Student: Which surface does the binder cover on this target, a bacterial cysteine-rich CPCC domain-containing protein? The binder is a nanobody, with residues numbered sequentially along each chain.

Target: MTLPLRCPCCGYKTLVERAGDEICPVCFWEDDGQDDADADEVWGGPNGNLSLSQARANYRAFGASSERRKPFVRPPIPEELL

Starting design: ELQLVESGGGLVQAGGSLTVSCAASGRPISNFISGWSRQAPGKERELVAGITRSGFTFYADSVKGRFTISRDNAKNTLYLQMNSLKPEDTAMYYCAARRRIPLSRRRRKVELYWGQGTQVTVSG

Computed backbone of the complex, before any changes:
């Protein structure tokens, strides 16, 4: 397993740990530890009413985990693509 | 406990520059997502800039390109360099630090600390 780890929302290698509530710079998902098995659940923590499934759909649609987070994101850098 | 003390505010002319500082004590500021918020008279407090534990910085649209947040871990200090200041930047500037501690898979304990603020007044 090679650091950095992939963000569960956007898939880019932006996280130094999973489930640490760190903010992904590419999509602004605050990683509460959700992944595929519980992606449809709303956990209510740093992401509020946003499920990971909805965050993934949002990222595909407009480039951020939610509309409110669009101003804060940046595109992935080459190191994050691999 | 984490303690935050802002300094460096003052009166500055429009177009000018100013650096505000936030000295942290008690715990390393680098263990927190930290940043600056501001509150002008009659307005709600708004996020200005933030920096994550890993060093990612982010900014409100109203300050992008003019303000730069930085963190000096050796001095345990957070900075906000403000350039090209405008009268609408007039506000009390607050340093904040936040972390979430997992209690279980779904529950977090929130630690949130605020400084007392430093006034920035932009004239002209």
């Amino acid at each position: 397993m090679t650091l950095p780890l992939r963000c569960p929302c956007c898939g880019y290698k932006t996280l130094v740990e999973r489930a640490g509530d760190e903010i992904c710079p590419v999509c602004f998902w605050e990683d509460d530890g959700q992944d595929d098995a519980d992606a449809d659940e709303v956990w209510g923590g740093p992401n509020g009413n946003l499920s990971l499934s909805q965050a993934r759909a949002n990222y595909r649609a407009f480039g951020a985990s939610s509309e409110r987070r669009k101003p804060f994101v940046r595109p992935p850098i080459p190191e994050e693509l691999l | 406990e984490l303690q935050l003390v802002e300094s460096g505010g003052g009166l500055v002319q429009a177009g000018g520059s100013l650096t505000v500082s936030c000295a942290a004590s008690g715990r390393p500021i680098s263990n927190f997502i930290s940043g600056w918020s501001r509150q002008a008279p009659g307005k709600e407090r708004e996020l200005v800039a933030g920096i994550t534990r890993s060093g990612f910085t982010f900014y409100a649209d109203s300050v992008k390109g003019r303000f730069t947040i930085s963190r000096d871990n050796a001095k345990n200090t957070l900075y906000l360099q403000m350039n090209s200041l405008k009268p609408e930047d007039t506000a009390m500037y607050y340093c904040a630090a936040r972390r979430r501690i997992p209690l279980s898979r779904r529950r977090r304990k929130v630690e949130l600390y605020w400084g007392q603020g430093t006034q920035v007044t932009v004239s002209g």

Tutor: It covers a hydrophobic patch formed by target I23, P25, F28 and F72, an acidic area including D21, E22 and E30, and a loop around W43. The structures and binding effects here are all computed, so treat them as plausible estimates that no measurement has checked.

Student: The first substitution is E to Y at position 111, in CDR3, where the glutamate has no lasting contact with the target. What happens?

Tutor: Predicted binding is essentially unchanged. The tyrosine finds no partner either, which probably explains why. The starting sequence remains our working design, the one each new design is built on and compared with.

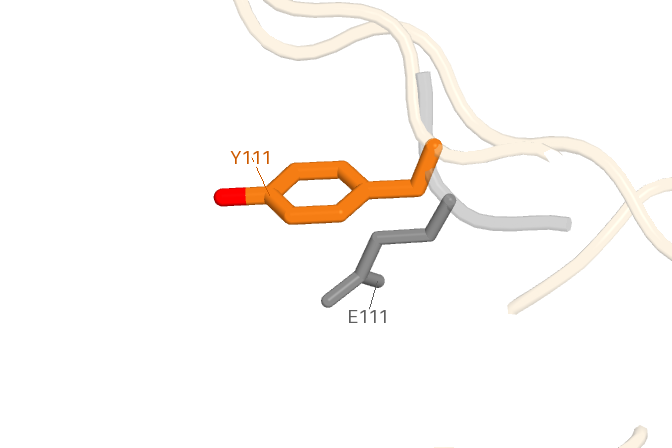
E to Y at position 111, with the old side chain gray and the new one orange; target residues, blue in close-ups, are too distant to appear. Only one of the repeated predictions is pictured each time, with dashes for its possible hydrogen bonds; the discussion ignores those that don't recur across predictions.

Student: What about F to L at position 58 with R to M at position 106? F58, in CDR2, rests on target I23, F28 and F72. R106, in CDR3, forms a salt bridge with target E41 and lies against W43.

Tutor: That design ranks far lower. Its placement on the target is too uncertain to read new contacts, and this pair alone cannot tell us which substitution is responsible.

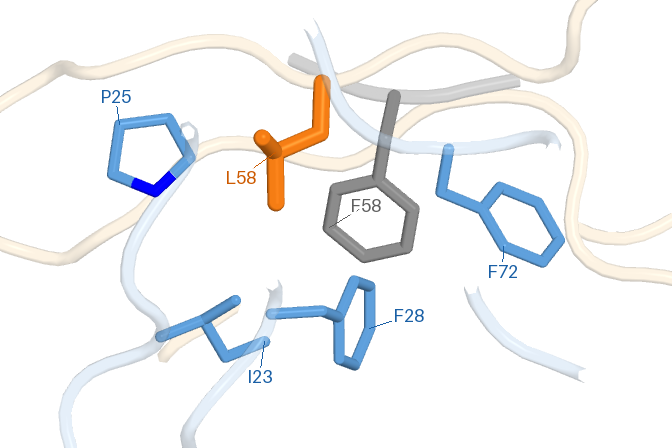
F to L at position 58, with target I23, P25, F28 and F72.

Student: And F to L at position 58 alone, replacing that same ring?

Tutor: It is inferior by the score, again without a reliable placement. Leucine is hydrophobic but smaller, and probably covers the patch less well. The steeper fall for the pair suggests that methionine at 106 adds a cost there.

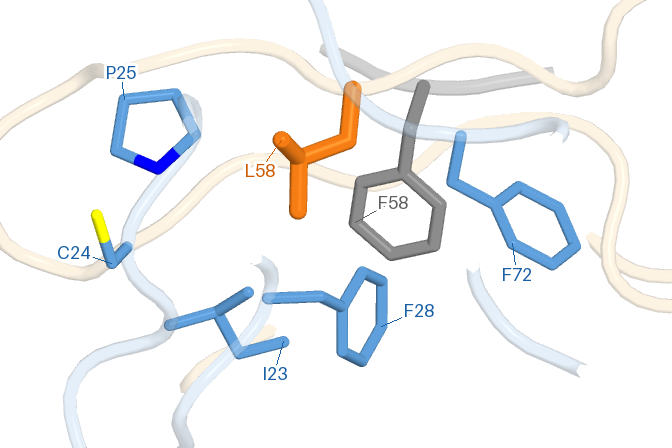
F to L at position 58, among target I23, C24, P25, F28 and F72.

Student: T52, in CDR2, hydrogen-bonds to target E22 and touches I23. How does T to M at position 52 fare?

Tutor: Predicted binding is reduced. No dependable arrangement emerges, so the reason is a guess: methionine lacks the hydroxyl and may be too long for this spot.

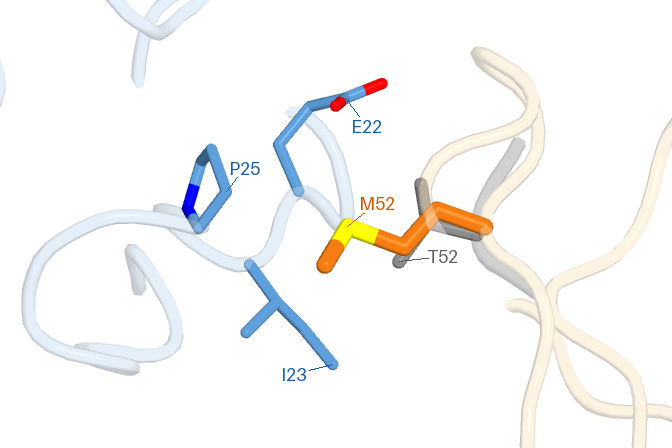
T to M at position 52, beside target E22, I23 and P25.

Student: Suppose F to L at position 58, on the hydrophobic patch, comes with R to G at position 108. That CDR3 arginine pairs with target D21 and hydrogen-bonds to the backbone of D32.

Tutor: The design ranks lower. L58 touches target I23, P25 and F28 but misses F72, and G108 has no steady partner. Binder A60 reaches target F72 and binder R100 bonds to the backbones of target A19 and D32, but binder R53 and S54 lose their links to target E22, and R53 its bond to target G20. The gains apparently fall short of the losses.

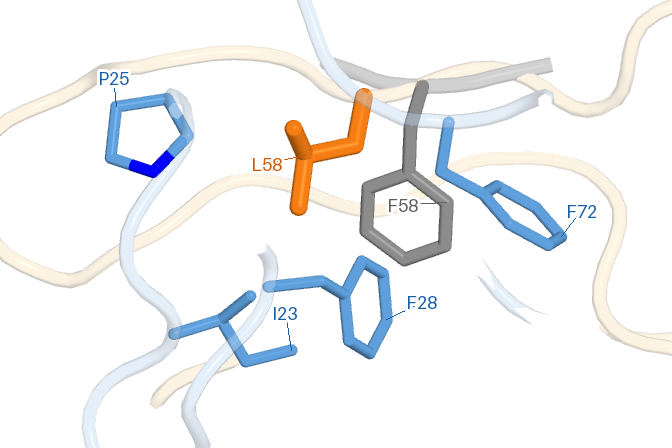
F to L at position 58, near target I23, P25, F28 and F72.

Student: R98, in CDR3, has a salt bridge to target E30. What follows from R to N at position 98?

Tutor: Predicted binding is reduced. The shorter, neutral asparagine makes no lasting contact, which suggests that arginine's reach and charge matter here.

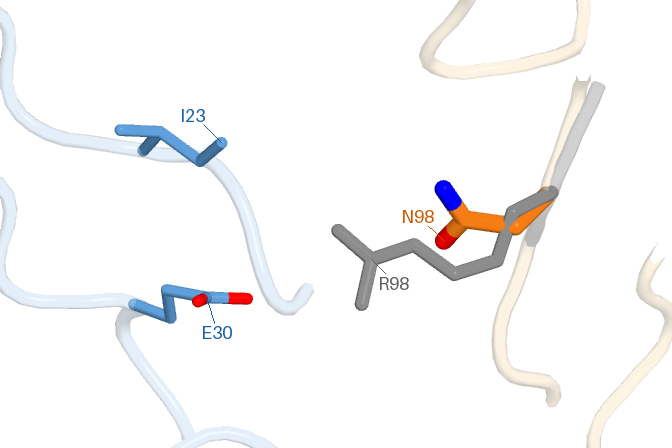
R to N at position 98, with target I23 and E30.

Student: Next come R to H at position 106 and R to S at position 108. The former arginine contacts target E41 and W43, the latter target D21 and D32.

Tutor: This pair is superior by the score and becomes the working design. H106 hydrogen-bonds to target E41 and touches D38 and W43, while the backbone of S108 bonds to the backbones of target W43 and G45. Binder V110 settles on target G45 and P46, and binder R100 bonds to the backbone of target A19. Binder R105 lets go of target D38 and W43, and binder R53 loses its salt bridge to target E22. A closer fit along the loop may outweigh the lost charge pairs, though neither substitution can be credited alone.

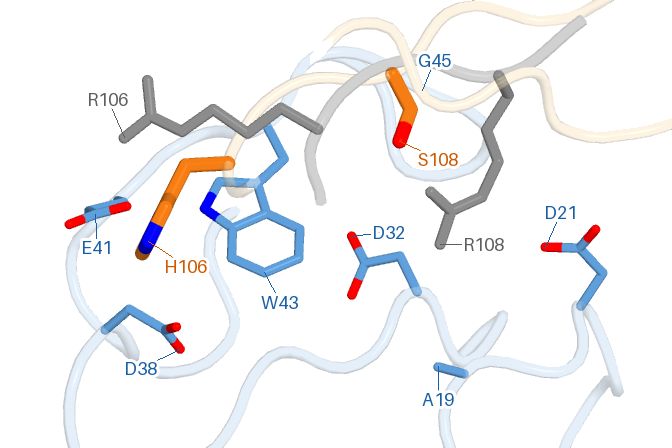
R to H at position 106 and R to S at position 108, with target D21, D32, D38, E41, W43 and G45.

Student: What of T to H at position 52 with F to I at position 56, both in CDR2? T52 contacts target E22 and I23, and F56 leans on target P25.

Tutor: Predicted binding is sharply reduced, with no trustworthy placement. Histidine may crowd position 52, as suspected for methionine, or isoleucine may poorly replace a ring against proline. The two effects cannot be separated.

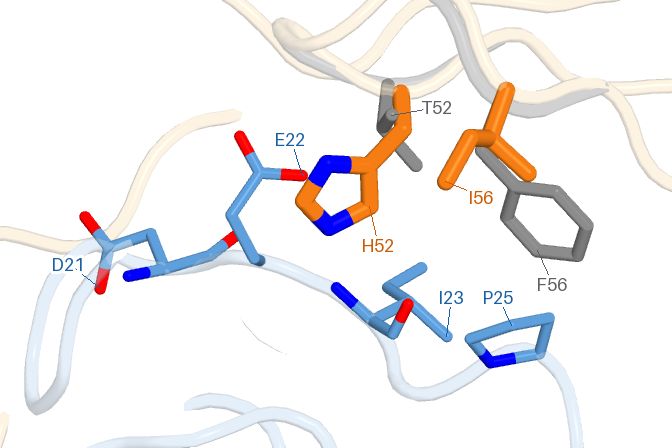
T to H at position 52 and F to I at position 56, overlaid on the earlier design's pose, with target D21, E22, I23 and P25.

Student: Consider F to L at position 58 with V to L at position 110. F58 still covers target I23, F28 and F72, and V110, in CDR3, sits on target G45 and P46.

Tutor: It ranks lower. L110 keeps valine's partners, whereas L58 retains only target I23. A hydrogen bond to the backbone of target P71 also passes from binder K64 to D61. Thinner coverage of the patch is the likely cause, since leucine at 58 also hurts alone.

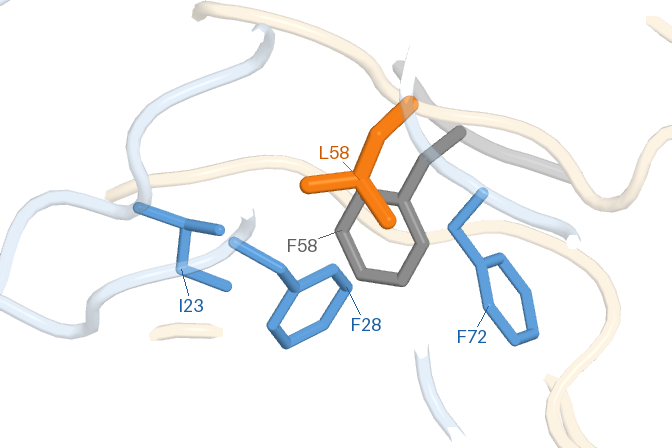
F to L at position 58, alongside target I23, F28 and F72.

Student: How about F to W at position 56, changing the ring against target P25?

Tutor: The two designs rank about level, so F56 stays. Tryptophan also rests on target P25. The backbone of binder R53 gains a bond to target E22, while binder R100 loses its bond to target A19. The larger ring seems tolerated without adding much.

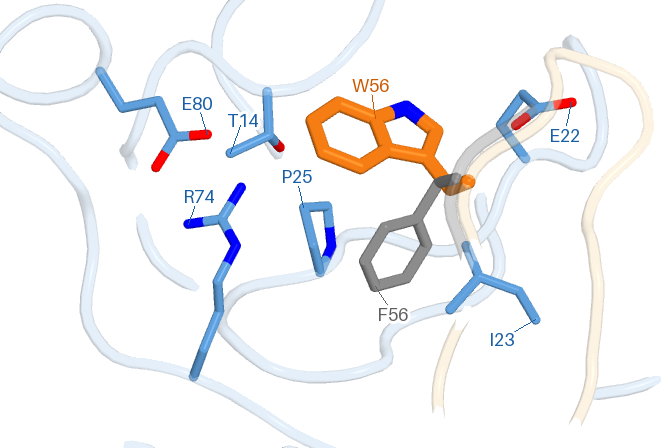
F to W at position 56, with target T14, E22, I23, P25, R74 and E80.

Student: In CDR1, I33 touches target I23. What does I to V at position 33 do?

Tutor: Predicted binding is improved, and V33 joins the working design. Valine still touches target I23, while hydrogen bonds from binder T52 to target E22 and from binder R100 to target A19 disappear. The contacts do not explain the gain, though a smaller side chain might fit more easily.

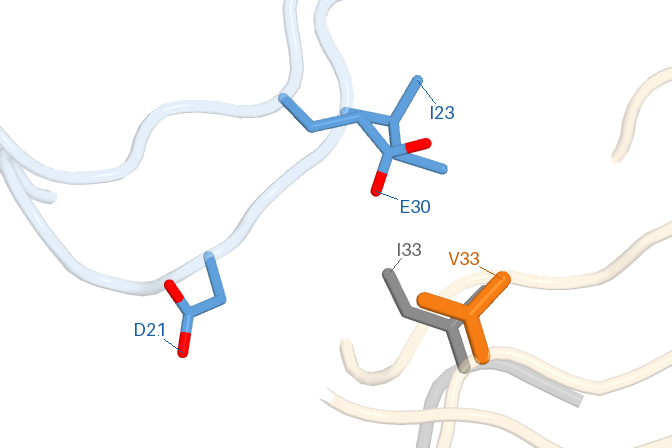
I to V at position 33, near target D21, I23 and E30.

Student: And R to S at position 107, where the CDR3 arginine only grazes target W43?

Tutor: By the score it is about equal, and it is not carried forward. Serine brushes the same tryptophan just as lightly, so this charge appears to contribute little.

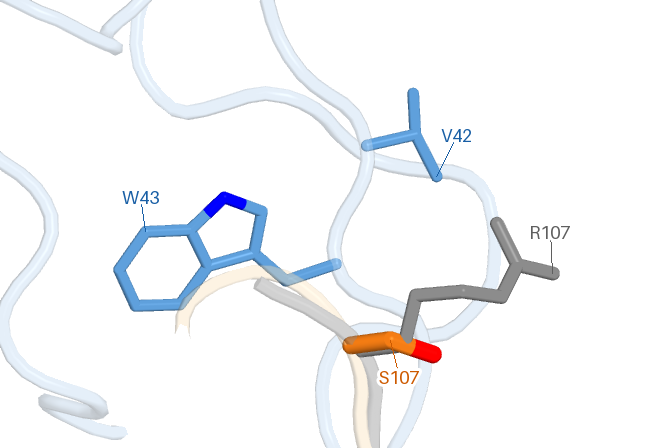
R to S at position 107, beside target V42 and W43.

Student: Now take T to S at position 52 with K to G at position 109. T52 currently touches just target I23, and K109, in CDR3, skims target G45.

Tutor: This design ranks higher, and both substitutions enter the working design. S52 keeps target I23 and restores the hydrogen bond to E22, while binder F56 extends onto target I23 and F28. G109 makes only glancing contact with target G45 and P46. A smaller hydroxyl side chain may let CDR2 sit closer, and glycine may ease the bend of CDR3, but their shares are unknown.

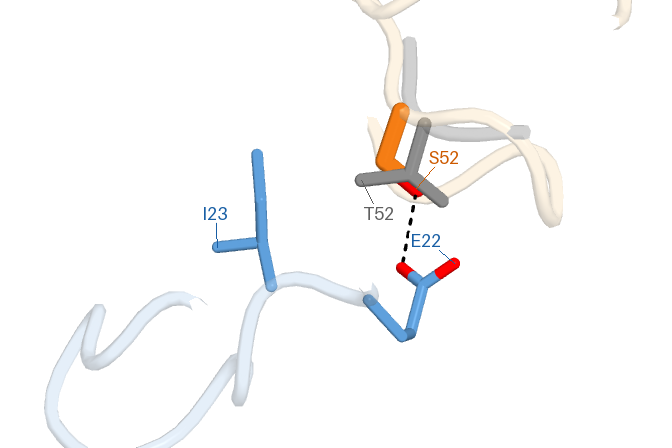
T to S at position 52, with target E22 and I23.

Student: What about R to D at position 100 with H to R at position 106? R100, in CDR3, lies against target D21, D32 and P46, forming a salt bridge with D21. H106 bonds to target E41 and touches W43.

Tutor: The result is inferior by the score. D100 still touches target D21 and P46, with a backbone hydrogen bond to D21, but loses the salt bridge and the D32 contact. R106 pairs with target E41 and rests on W43, and binder R53 gains a salt bridge to target E17. An acid placed among acids is the likelier problem, although it is not tested alone.

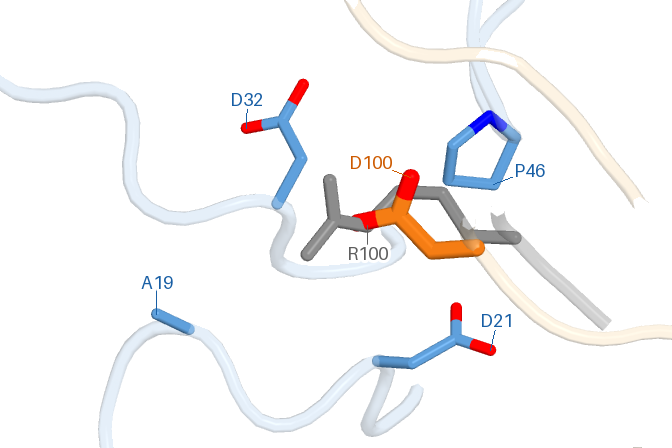
R to D at position 100, among target A19, D21, D32 and P46.

Student: Another design has R to H at position 100 and R to I at position 107. These replace that same partner of target D21 and the arginine skimming target W43.

Tutor: Predicted binding is greatly reduced. H100 keeps arginine's neighbours, with a hydrogen bond to target D21 in place of the salt bridge. I107 hardly meets target W43, and binder S108 loses its backbone bond to target G45. Losing positive charge at 100 may matter, but the branched isoleucine could also disturb the loop.

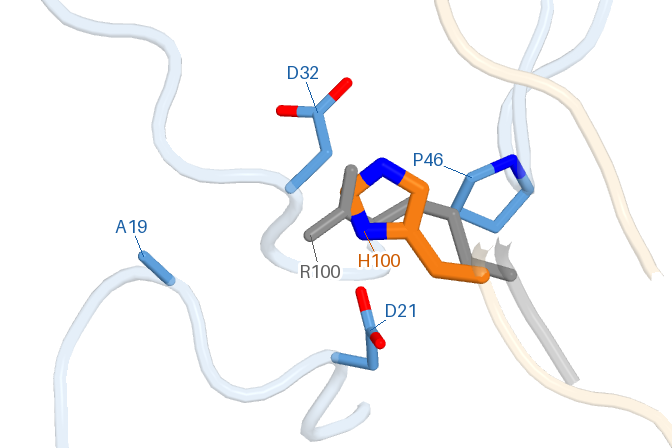
R to H at position 100, with target A19, D21, D32 and P46.

Student: What happens with F to S at position 58, where the ring spans target I23, F28 and F72?

Tutor: That ranks much lower. Serine holds no steady contact, and binder F56 loses target F28 too. A small polar group presumably leaves this part of the hydrophobic patch uncovered.

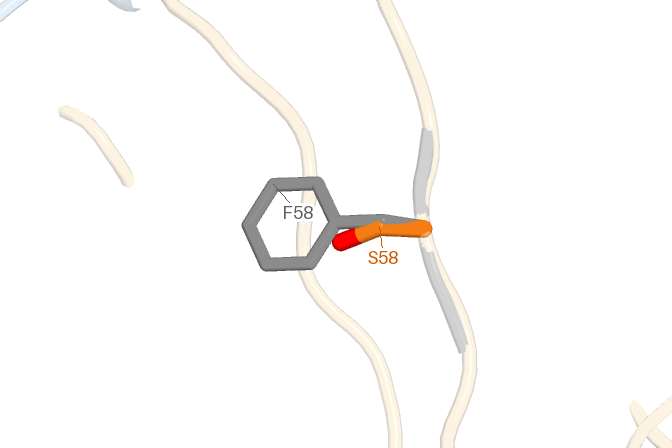
F to S at position 58, with the old binder overlaid on the new pose and no target residue near enough to draw.

Student: And H to R at position 106 with L to E at position 112? The histidine contacts target E41 and W43, while L112, in CDR3, has no regular partner.

Tutor: Predicted binding is about unchanged, so the working design stands. R106 forms a salt bridge with target E41 and lies on W43, and E112 stays out of contact. Either residue seems to serve at 106, which strengthens the suspicion against aspartate at 100 in the earlier pair.

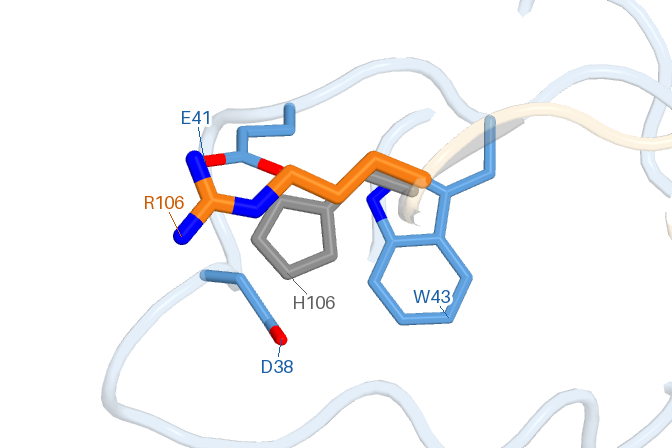
H to R at position 106, near target D38, E41 and W43.

Student: How does F to V at position 58 compare, again replacing the ring on target I23, F28 and F72?

Tutor: It is far inferior by the score. Valine reaches only target F28. Binder S52 and F56 lose target I23, and F56 trades target F28 for T14, while binder S54 meets target V16 and binder R53 pairs with target E17. CDR2 seems to shift without the large ring.

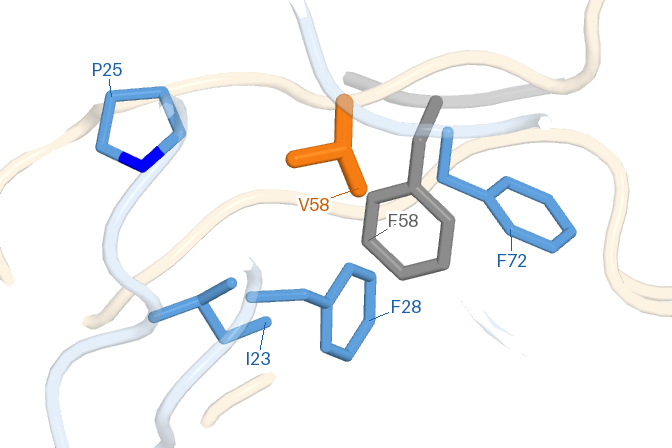
F to V at position 58, with target I23, P25, F28 and F72.

Student: Which design is best overall?

Tutor: The working design with I to V at position 33, T to S at position 52, R to H at position 106, R to S at position 108 and K to G at position 109. It ranks far higher than the start, and its interface is predicted with confidence.

Final design: ELQLVESGGGLVQAGGSLTVSCAASGRPISNFVSGWSRQAPGKERELVAGISRSGFTFYADSVKGRFTISRDNAKNTLYLQMNSLKPEDTAMYYCAARRRIPLSRHRSGVELYWGQGTQVTVSG

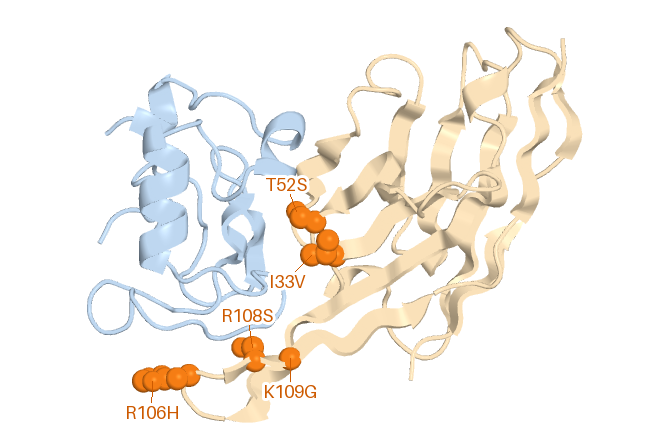
The whole final complex, with the target pale blue, the binder pale orange and side chains that differ from the start as orange spheres.

Student: So what does this target want from a binder?

Tutor: The predictions favor aromatic cover for the hydrophobic patch: above all F58 on target I23, F28 and F72, with phenylalanine or tryptophan at 56 on target P25. Nearby they favor compact side chains, with valine at 33 and a small hydroxyl at 52, which joins binder S54 in bonding to target E22. Arginines at 98 and 100 suit target E30 and D21. Along the target loop from E41 to P46, the favored arrangement has histidine or arginine at 106, backbone bonds from S108 and packing from V110, although S108, like S52 and G109, is supported only as part of a pair.

The predictions argue against shrinking position 58, putting bulk at 52, or removing the positive charge at 98 or 100. Positions 107, 111 and 112 make little or no contact and show no predicted gain from the substitutions tried.